Q: The target is FAD:protein FMN transferase, with this sequence: MKQTHLLMGMPITIEVVDAGVRQDDLDSVFAYFASVDATFSTYKVTSEISKINRGELYAEQYTEDMKTILTLSEQTKKDTHGYFDIRRDDIYDPSGIVKGWAIQNATNLLKARGFRNFYIDAGGDIQVAGKKEGNLWRVGVRNPFHHAEHVKVLALTNRGIATSGTAIRGQHIYDPYNPHKLLLDIVSITIIGPNVYEADRYATAAFAMGRKGILFVEKLTGFEGYMIDAQGRATFTSGFERFVLQK
The starting minibinder is: MRFRYLEIGPTPNSFILRFTFEDDDGESTVFVQVNPSDIDEESFERALELADYLLRFFRRFRR

Predicted starting complex, target first:
């Protein structure tokens, strides 16, 4: 069963290949993404994040999800040596971490319902679980200059993949060390991680680092990356090609 | 023979520059290994400069 809904300002696709999947299983996961959007959208005046940014809520009034995101954001700031920071000019924008976190939670919802073989794609950030018809999941790395094309096709199981790039809607990525600098050095960076939460948070930070972001990813155990710069040159980590589907 | 793309893969002690070309029979690849003293931001930028230089050289084969 495969369905796509427009939520959080993006196409969200869920495919569950396990026997016994029902419409209400997918409906519950899509309802979860709608609840995330209601809490964290900086475009909605009624969202909790927007109320926080207007000074209308005290910290003791935050939901548990908001407290979790703020905690994870501080940890990610530390893990990325300051290249991830949701605070800009006293405004919180957690969009660089919420998507991967939400996909991971949606993954856990499907697993709790007993499903083992599925994928979730939210705006190009993907979690895969198990296999499709005995084969690893095939995931394309899009050509950022020609979106109908893929530069690579990956074979994945039980992994997350996230892409940060100049064409990705809703990504408010900046260099916290040079906040007025336009991020023009790279066009996209795609990260494979143990799960999509980890992949997404590091994709955001590595994109903010510019070309040197791929060297940062090379040092991360359990992660691989593929970066395309403004000149169309690709740079990839030493273990990336083990995931590339062989012809 | 037409140039398709350039890829650069770091290894623990080197950069591998991979130039992929396409012709009527499929793809062919040229590999160039660069062994800098350190793998860092400065040696990466030098590897990119070399890759750009070599690409201009390889393109002259297409007369």
């Amino acid at each position: 069963m495969k369905q796509t809904h427009l939520l959080m300002g993006m196409p969200i696709t869920i495919e569950v290949v396990d026997a016994g999947v029902r419409q209400d299983d997918l409906d519950s996961v899509f309802a979860y993404f709608a609840s995330v959007d209601a809490t964290f959208s900086t475009y909605k005046v009624t969202s909790e994040i927007s109320k926080i940014n207007r000074g209308e809520l005290y910290a003791e009034q935050y939901t548990e999800d908001m407290k979790t995101i703020l905690t994870l954001s501080e940890q990610t700031k530390k893990d990325t040596h300051g290249y991830f920071d949701i605070r800009r000019d006293d405004i919180y924008d957690p969009s660089g971490i919420v998507k991967g976190w939400a996909i991971q939670n949606a993954t856990n919802l499907l697993k709790a319902r007993g499903f083992r073989n599925f994928y979730i794609d939210a705006g190009g950030d993907i979690q895969v679980a198990g296999k499709k018809e005995g084969n690893l999941w095939r995931v394309g790395v899009r050509n950022p200059f020609h979106h109908a094309e893929h530069v690579k096709v990956l074979a994945l199981t039980n992994r997350g993949i996230a892409t940060s790039g100049t064409a990705i809607r809703g990504q408010h990525i900046y260099d916290p060390y040079n906040p007025h600098k336009l991020l023009l050095d790279i066009v996209s960076i795609t990260i494979i991680g143990p799960n999509v939460y980890e992949a997404d948070r590091y994709a955001t930070a590595a994109f903010a680092m510019g070309r040197k972001g791929i060297l940062f990813v090379e040092k991360l155990t359990g992660f691989e990356g593929y970066m395309i710069d403004a000149q169309g040159r690709a740079t990839f980590t030493s273990g990336f090609e083990r995931f590339v589907l062989q012809k | 023979m037409r140039f398709r793309y350039l890829e650069i893969g770091p290894t623990p002690n080197s950069f591998i520059l991979r130039f992929t070309f396409e012709d009527d029979d499929g793809e062919s690849t040229v590999f160039v290994q660069v062994n800098p003293s350190d793998i860092d931001e400065e040696s990466f930028e030098r590897a990119l400069e070399l890759a750009d230089y070599l690409l201009r050289f390889f393109r002259r084969f297409r007369r």

A: All the structures and binding outcomes here come from computation, not measurement.

Q: I'm thinking about G9→K for the binder. Is it worth it?

A: Not for binding; no real change is expected. G9, on the binder's first strand, only grazes the target's F236. Lysine adds a side chain that rests against the target's F236 and S238, but the extra contact brings no clear advantage, so glycine stays.

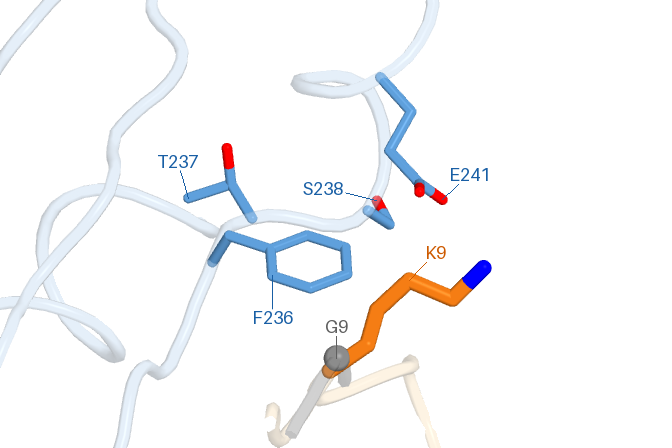
G9→K is shown with the old residue in gray, the new one in orange, and target residues F236, T237, S238 and E241 in blue. Dashes in these pictures mark polar contacts in a single prediction; some don't hold up in repeat predictions, and the text doesn't count them.

Q: Does I8→V help or hurt?

A: Neither, by the prediction. The binder's I8, also on the first strand, forms backbone hydrogen bonds with A234 and F236 on a target strand. Valine keeps this pairing. It is one carbon smaller but similarly branched and well suited to strands, which probably makes it an easy substitute. The mutation is not kept.

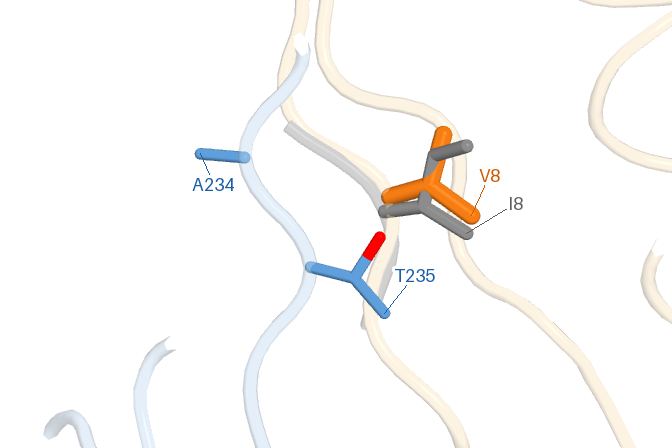
I8→V is shown beside the target's A234 and T235.

Q: Say whether I8→S hurts or helps binding to the target.

A: Neither; predicted binding is about the same. Serine keeps the backbone bonds to the target's A234 and F236 and adds a hydrogen bond to its T235, while the binder's P10 settles against the target's E218. These gains may offset the loss of isoleucine's bulk. The parent sequence keeps I8.

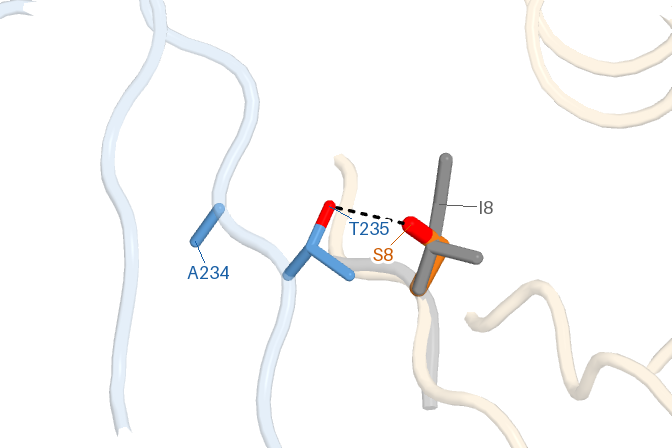
I8→S appears with target residues A234 and T235.

Q: Relative to the parent sequence, is the L48→I variant a tighter or a looser binder?

A: Neither; its modelled affinity roughly matches the parent's. L48 sits on the binder's helix and leans on the target's R233, and isoleucine does likewise. Arginine has a hydrocarbon stretch below its charged tip, which either nonpolar shape can plausibly cover. Leucine stays.

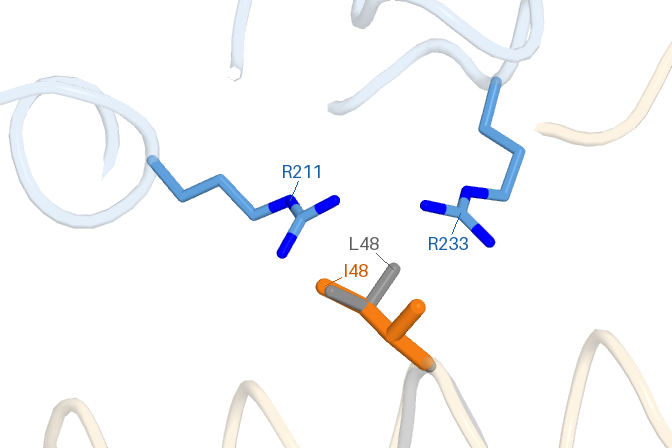
L48→I is drawn with the target's R211 and R233.

Q: What is the expected affinity change for L6→E?

A: A large decrease is predicted. L6, on the binder's first strand, lies against the target's R233 and makes a backbone hydrogen bond with its A234. With glutamate, the binder cannot be placed reliably on the target. An acid near arginine might look attractive, but leucine's nonpolar surface and its better fit to a strand may matter more here.

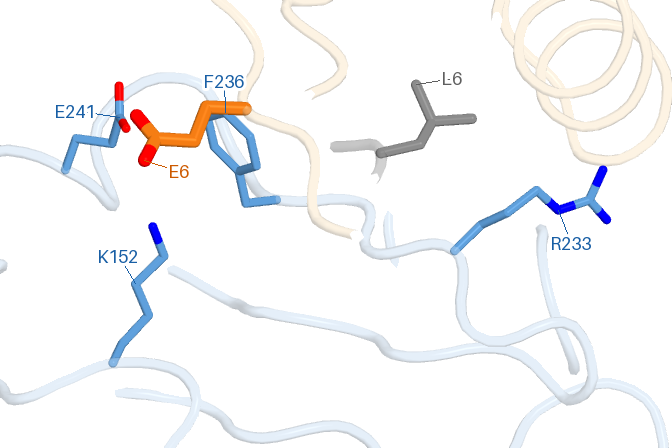
L6→E is laid onto the parent's pose, with the target's K152, R233, F236 and E241.

Q: Would E7→Q be worth making?

A: Probably not; binding is predicted to fall sharply. From the first strand, the binder's E7 makes a salt bridge with the target's K152, hydrogen-bonds to its Y226, and rests on its A234 and F236. The glutamine variant has no dependable bound structure. Since glutamine is about the same size and can still form hydrogen bonds, the missing charge is the likely cause.

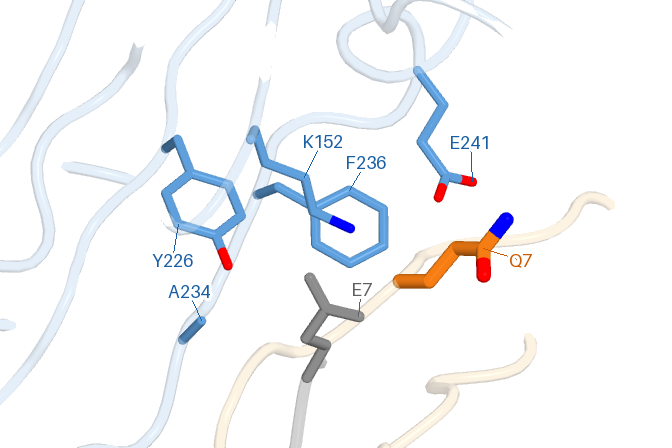
E7→Q is overlaid on the parent's pose, among target residues K152, Y226, A234, F236 and E241.

Q: And does E7→V help or hurt?

A: It hurts predicted binding, and how this variant would sit on the target is uncertain. Valine suits a strand, but its side chain can reproduce neither glutamate's salt bridge to the target's K152 nor its hydrogen bond to Y226. A good fit to the strand apparently cannot replace that polar chemistry.

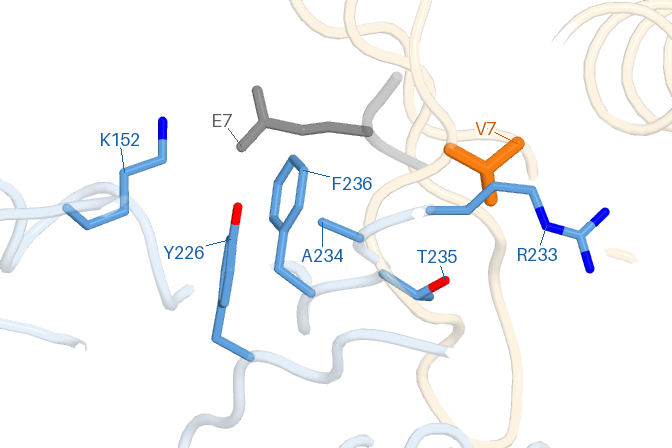
E7→V is laid onto the parent's pose, near target residues including K152, Y226, A234 and F236.

Q: Tell me whether F44→A hurts or helps binding.

A: It hurts, according to the prediction. F44 extends from the binder's helix into a patch formed by the target's R211, I214, L215 and T235. Alanine leaves only a methyl group, and no convincing bound arrangement emerges. The ring is probably needed to reach and cover this largely nonpolar surface.

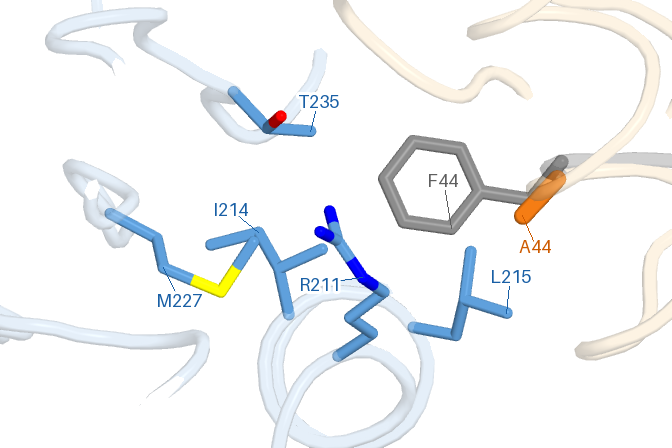
F44→A is shown with the target's R211, I214, L215, M227 and T235.

Q: Is the F44→Y variant tighter or looser than the parent sequence?

A: Tighter, as modelled. Tyrosine retains the ring's contacts with the target's R211, I214, L215 and T235, and adds a hydrogen bond to T235. The gain likely comes from giving that threonine a polar partner without sacrificing any packing. The parent sequence carries Y44 from here on.

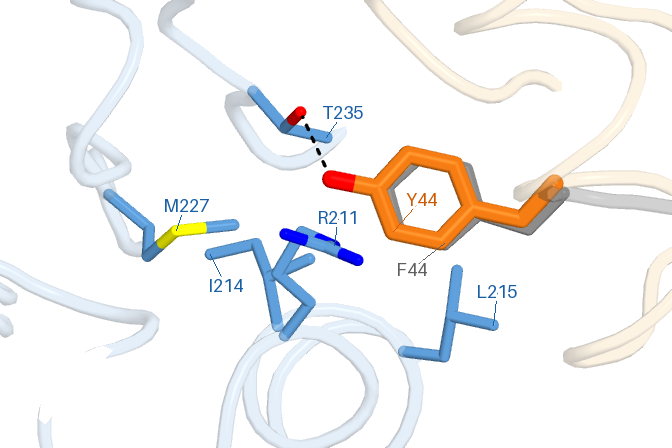
F44→Y appears among target residues R211, I214, L215, M227 and T235.

Q: What affinity change is expected for E41→D?

A: None to speak of, by the prediction. E41, on the binder's helix, lies against the target's K212. Aspartate keeps both the contact and the negative charge, so the extra length of glutamate seems unimportant. The mutation is not carried forward.

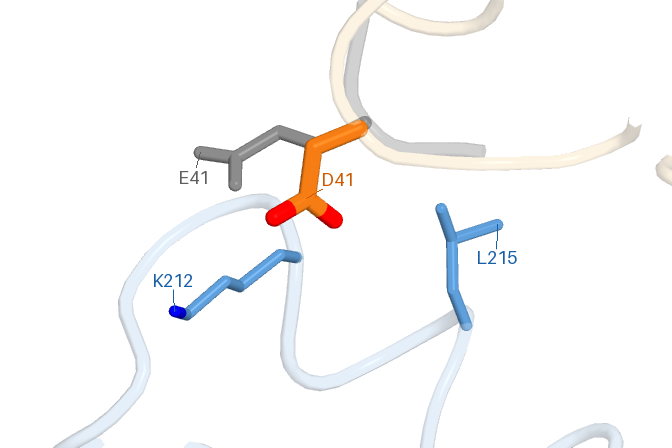
E41→D is drawn beside the target's K212 and L215.

Q: I'm considering S43→T. Is it worth it?

A: Probably not; predicted binding drops. Neither residue at this helix position makes a lasting contact with the target. Elsewhere, the binder's E45 loses its salt bridge with the target's R211, while binder P10 gains contact with target T237 and binder E27 forms a salt bridge with target K247. Threonine's branching may disturb the helix, but these mixed changes do not clearly explain the result.

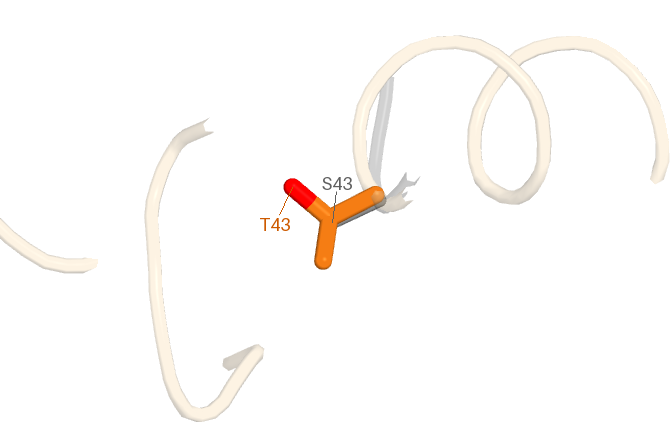
S43→T is shown with no target residue near enough to draw.

Q: Does L48→E help or hurt?

A: It is predicted to hurt badly. The binder's L48 rests against the target's R233, whereas the glutamate variant has no trustworthy placement. Given that isoleucine is tolerated in the earlier trial, this position seems to call for nonpolar packing against the arginine more than for an opposite charge.

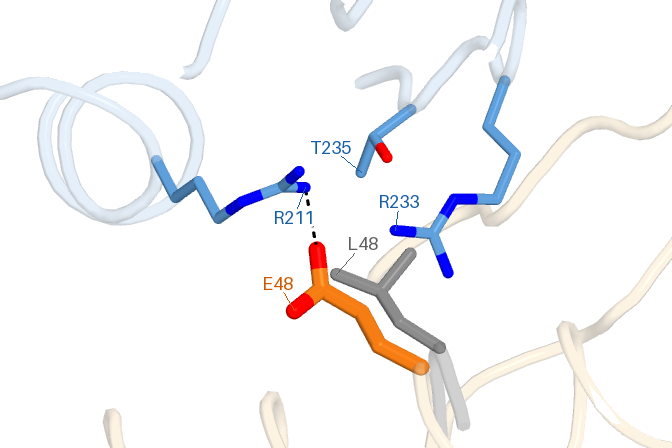
L48→E appears with the target's R211, R233 and T235.

Q: Say whether I8→A hurts or helps the binder.

A: It hurts predicted binding a great deal. In the current parent, I8 pairs with the backbone of the target's A234 and F236 and also touches its T235. With alanine, the bound structure is uncertain. Valine retains branched bulk and serine offers a hydrogen bond, so alanine may fall short by supplying neither. Those two trials have F44 in the binder and this one has Y44, however, so the comparison is imperfect.

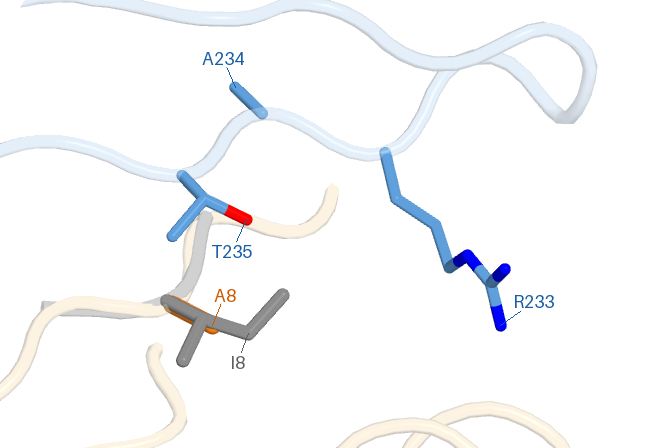
I8→A is shown beside target residues R233, A234 and T235.

Q: Compared with the parent sequence, does D52→Y bind more tightly or more loosely?

A: Far more loosely, as modelled. D52, on the binder's helix, touches the target's R233 and forms a salt bridge with it. Tyrosine replaces a small acid with a large neutral ring, and the variant cannot be positioned with confidence. Lost charge pairing, added bulk or both could be responsible.

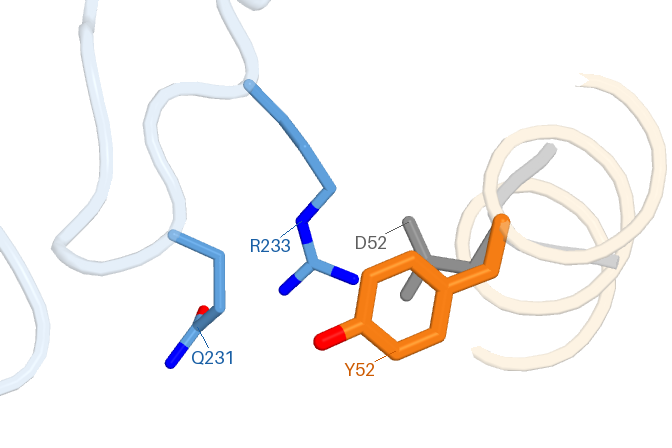
D52→Y is laid onto the parent's pose, beside the target's Q231 and R233.

Q: What is the expected affinity change for R4→K?

A: Next to none; computed affinity is about level. Position 4 is on the binder's first strand, but neither arginine nor lysine engages the target consistently. A swap that preserves charge outside the contact surface probably has little to disturb. R4 stays.

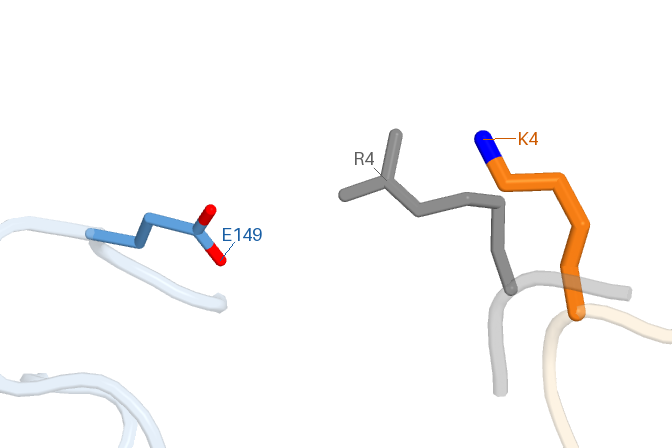
R4→K is drawn with the target's E149.

Q: Is E7→I worth trying?

A: Probably not; a large loss of binding is predicted. Isoleucine cannot make the salt bridge to the target's K152 or the hydrogen bond to its Y226 that the binder's E7 provides, and no reliable complex results. Glutamine, valine and isoleucine differ in shape and polarity but all lack a negative charge, which points to that charge as the important feature.

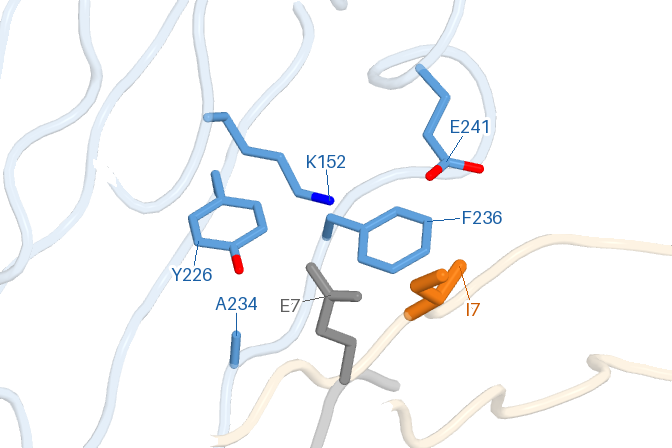
E7→I is overlaid on the parent's pose, with the target's K152, Y226, A234, F236 and E241.

Q: Does P10→L help or hurt?

A: It helps, with a large predicted gain. P10, on the binder's first strand, only brushes the target's E218, T235, F236 and S238. Leucine nestles against the target's I214, L215, E218, T235 and T237, and adds a backbone hydrogen bond with its F236. Proline has no backbone NH to donate, so leucine probably both extends the strand pairing and covers more nonpolar surface. The mutation joins the parent sequence.

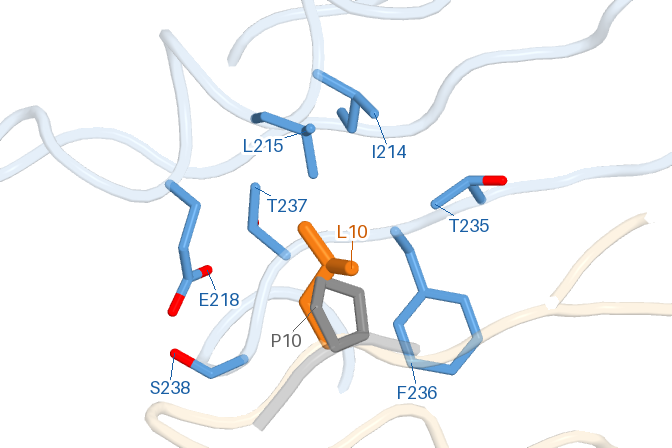
P10→L is shown among target residues I214, L215, E218, T235, F236, T237 and S238.

Q: Which design comes out best overall?

A: The one carrying P10→L/F44→Y, which is predicted to bind far better than the start and has a confidently modelled interface. Its sequence is: MRFRYLEIGLTPNSFILRFTFEDDDGESTVFVQVNPSDIDEESYERALELADYLLRFFRRFRR

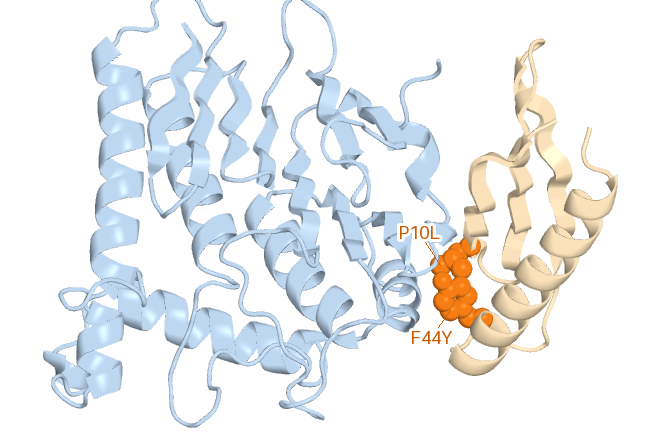
The whole final complex is shown with the target in pale blue, the binder in pale orange, and the side chains of P10→L/F44→Y as orange spheres.

Q: What does this target want from a binder?

A: The predictions favor a binder strand that pairs with the backbone of the target's A234 and F236 through positions 6, 8 and 10. They prefer leucine to glutamate at 6 and leucine to proline at 10. Position 7 favors glutamate, which meets the target's K152 and Y226. Position 8 accepts isoleucine and, at least alongside the binder's F44, valine or serine.

On the binder's helix, they favor tyrosine at 44 to cover the target's I214 and L215 and bond to its T235. The target's R233 is best met by a nonpolar residue at binder position 48 and aspartate at 52. The predictions disfavor removing the binder's charge at 7, alanine at 8 or 44, threonine at 43, glutamate at 48 and tyrosine at 52.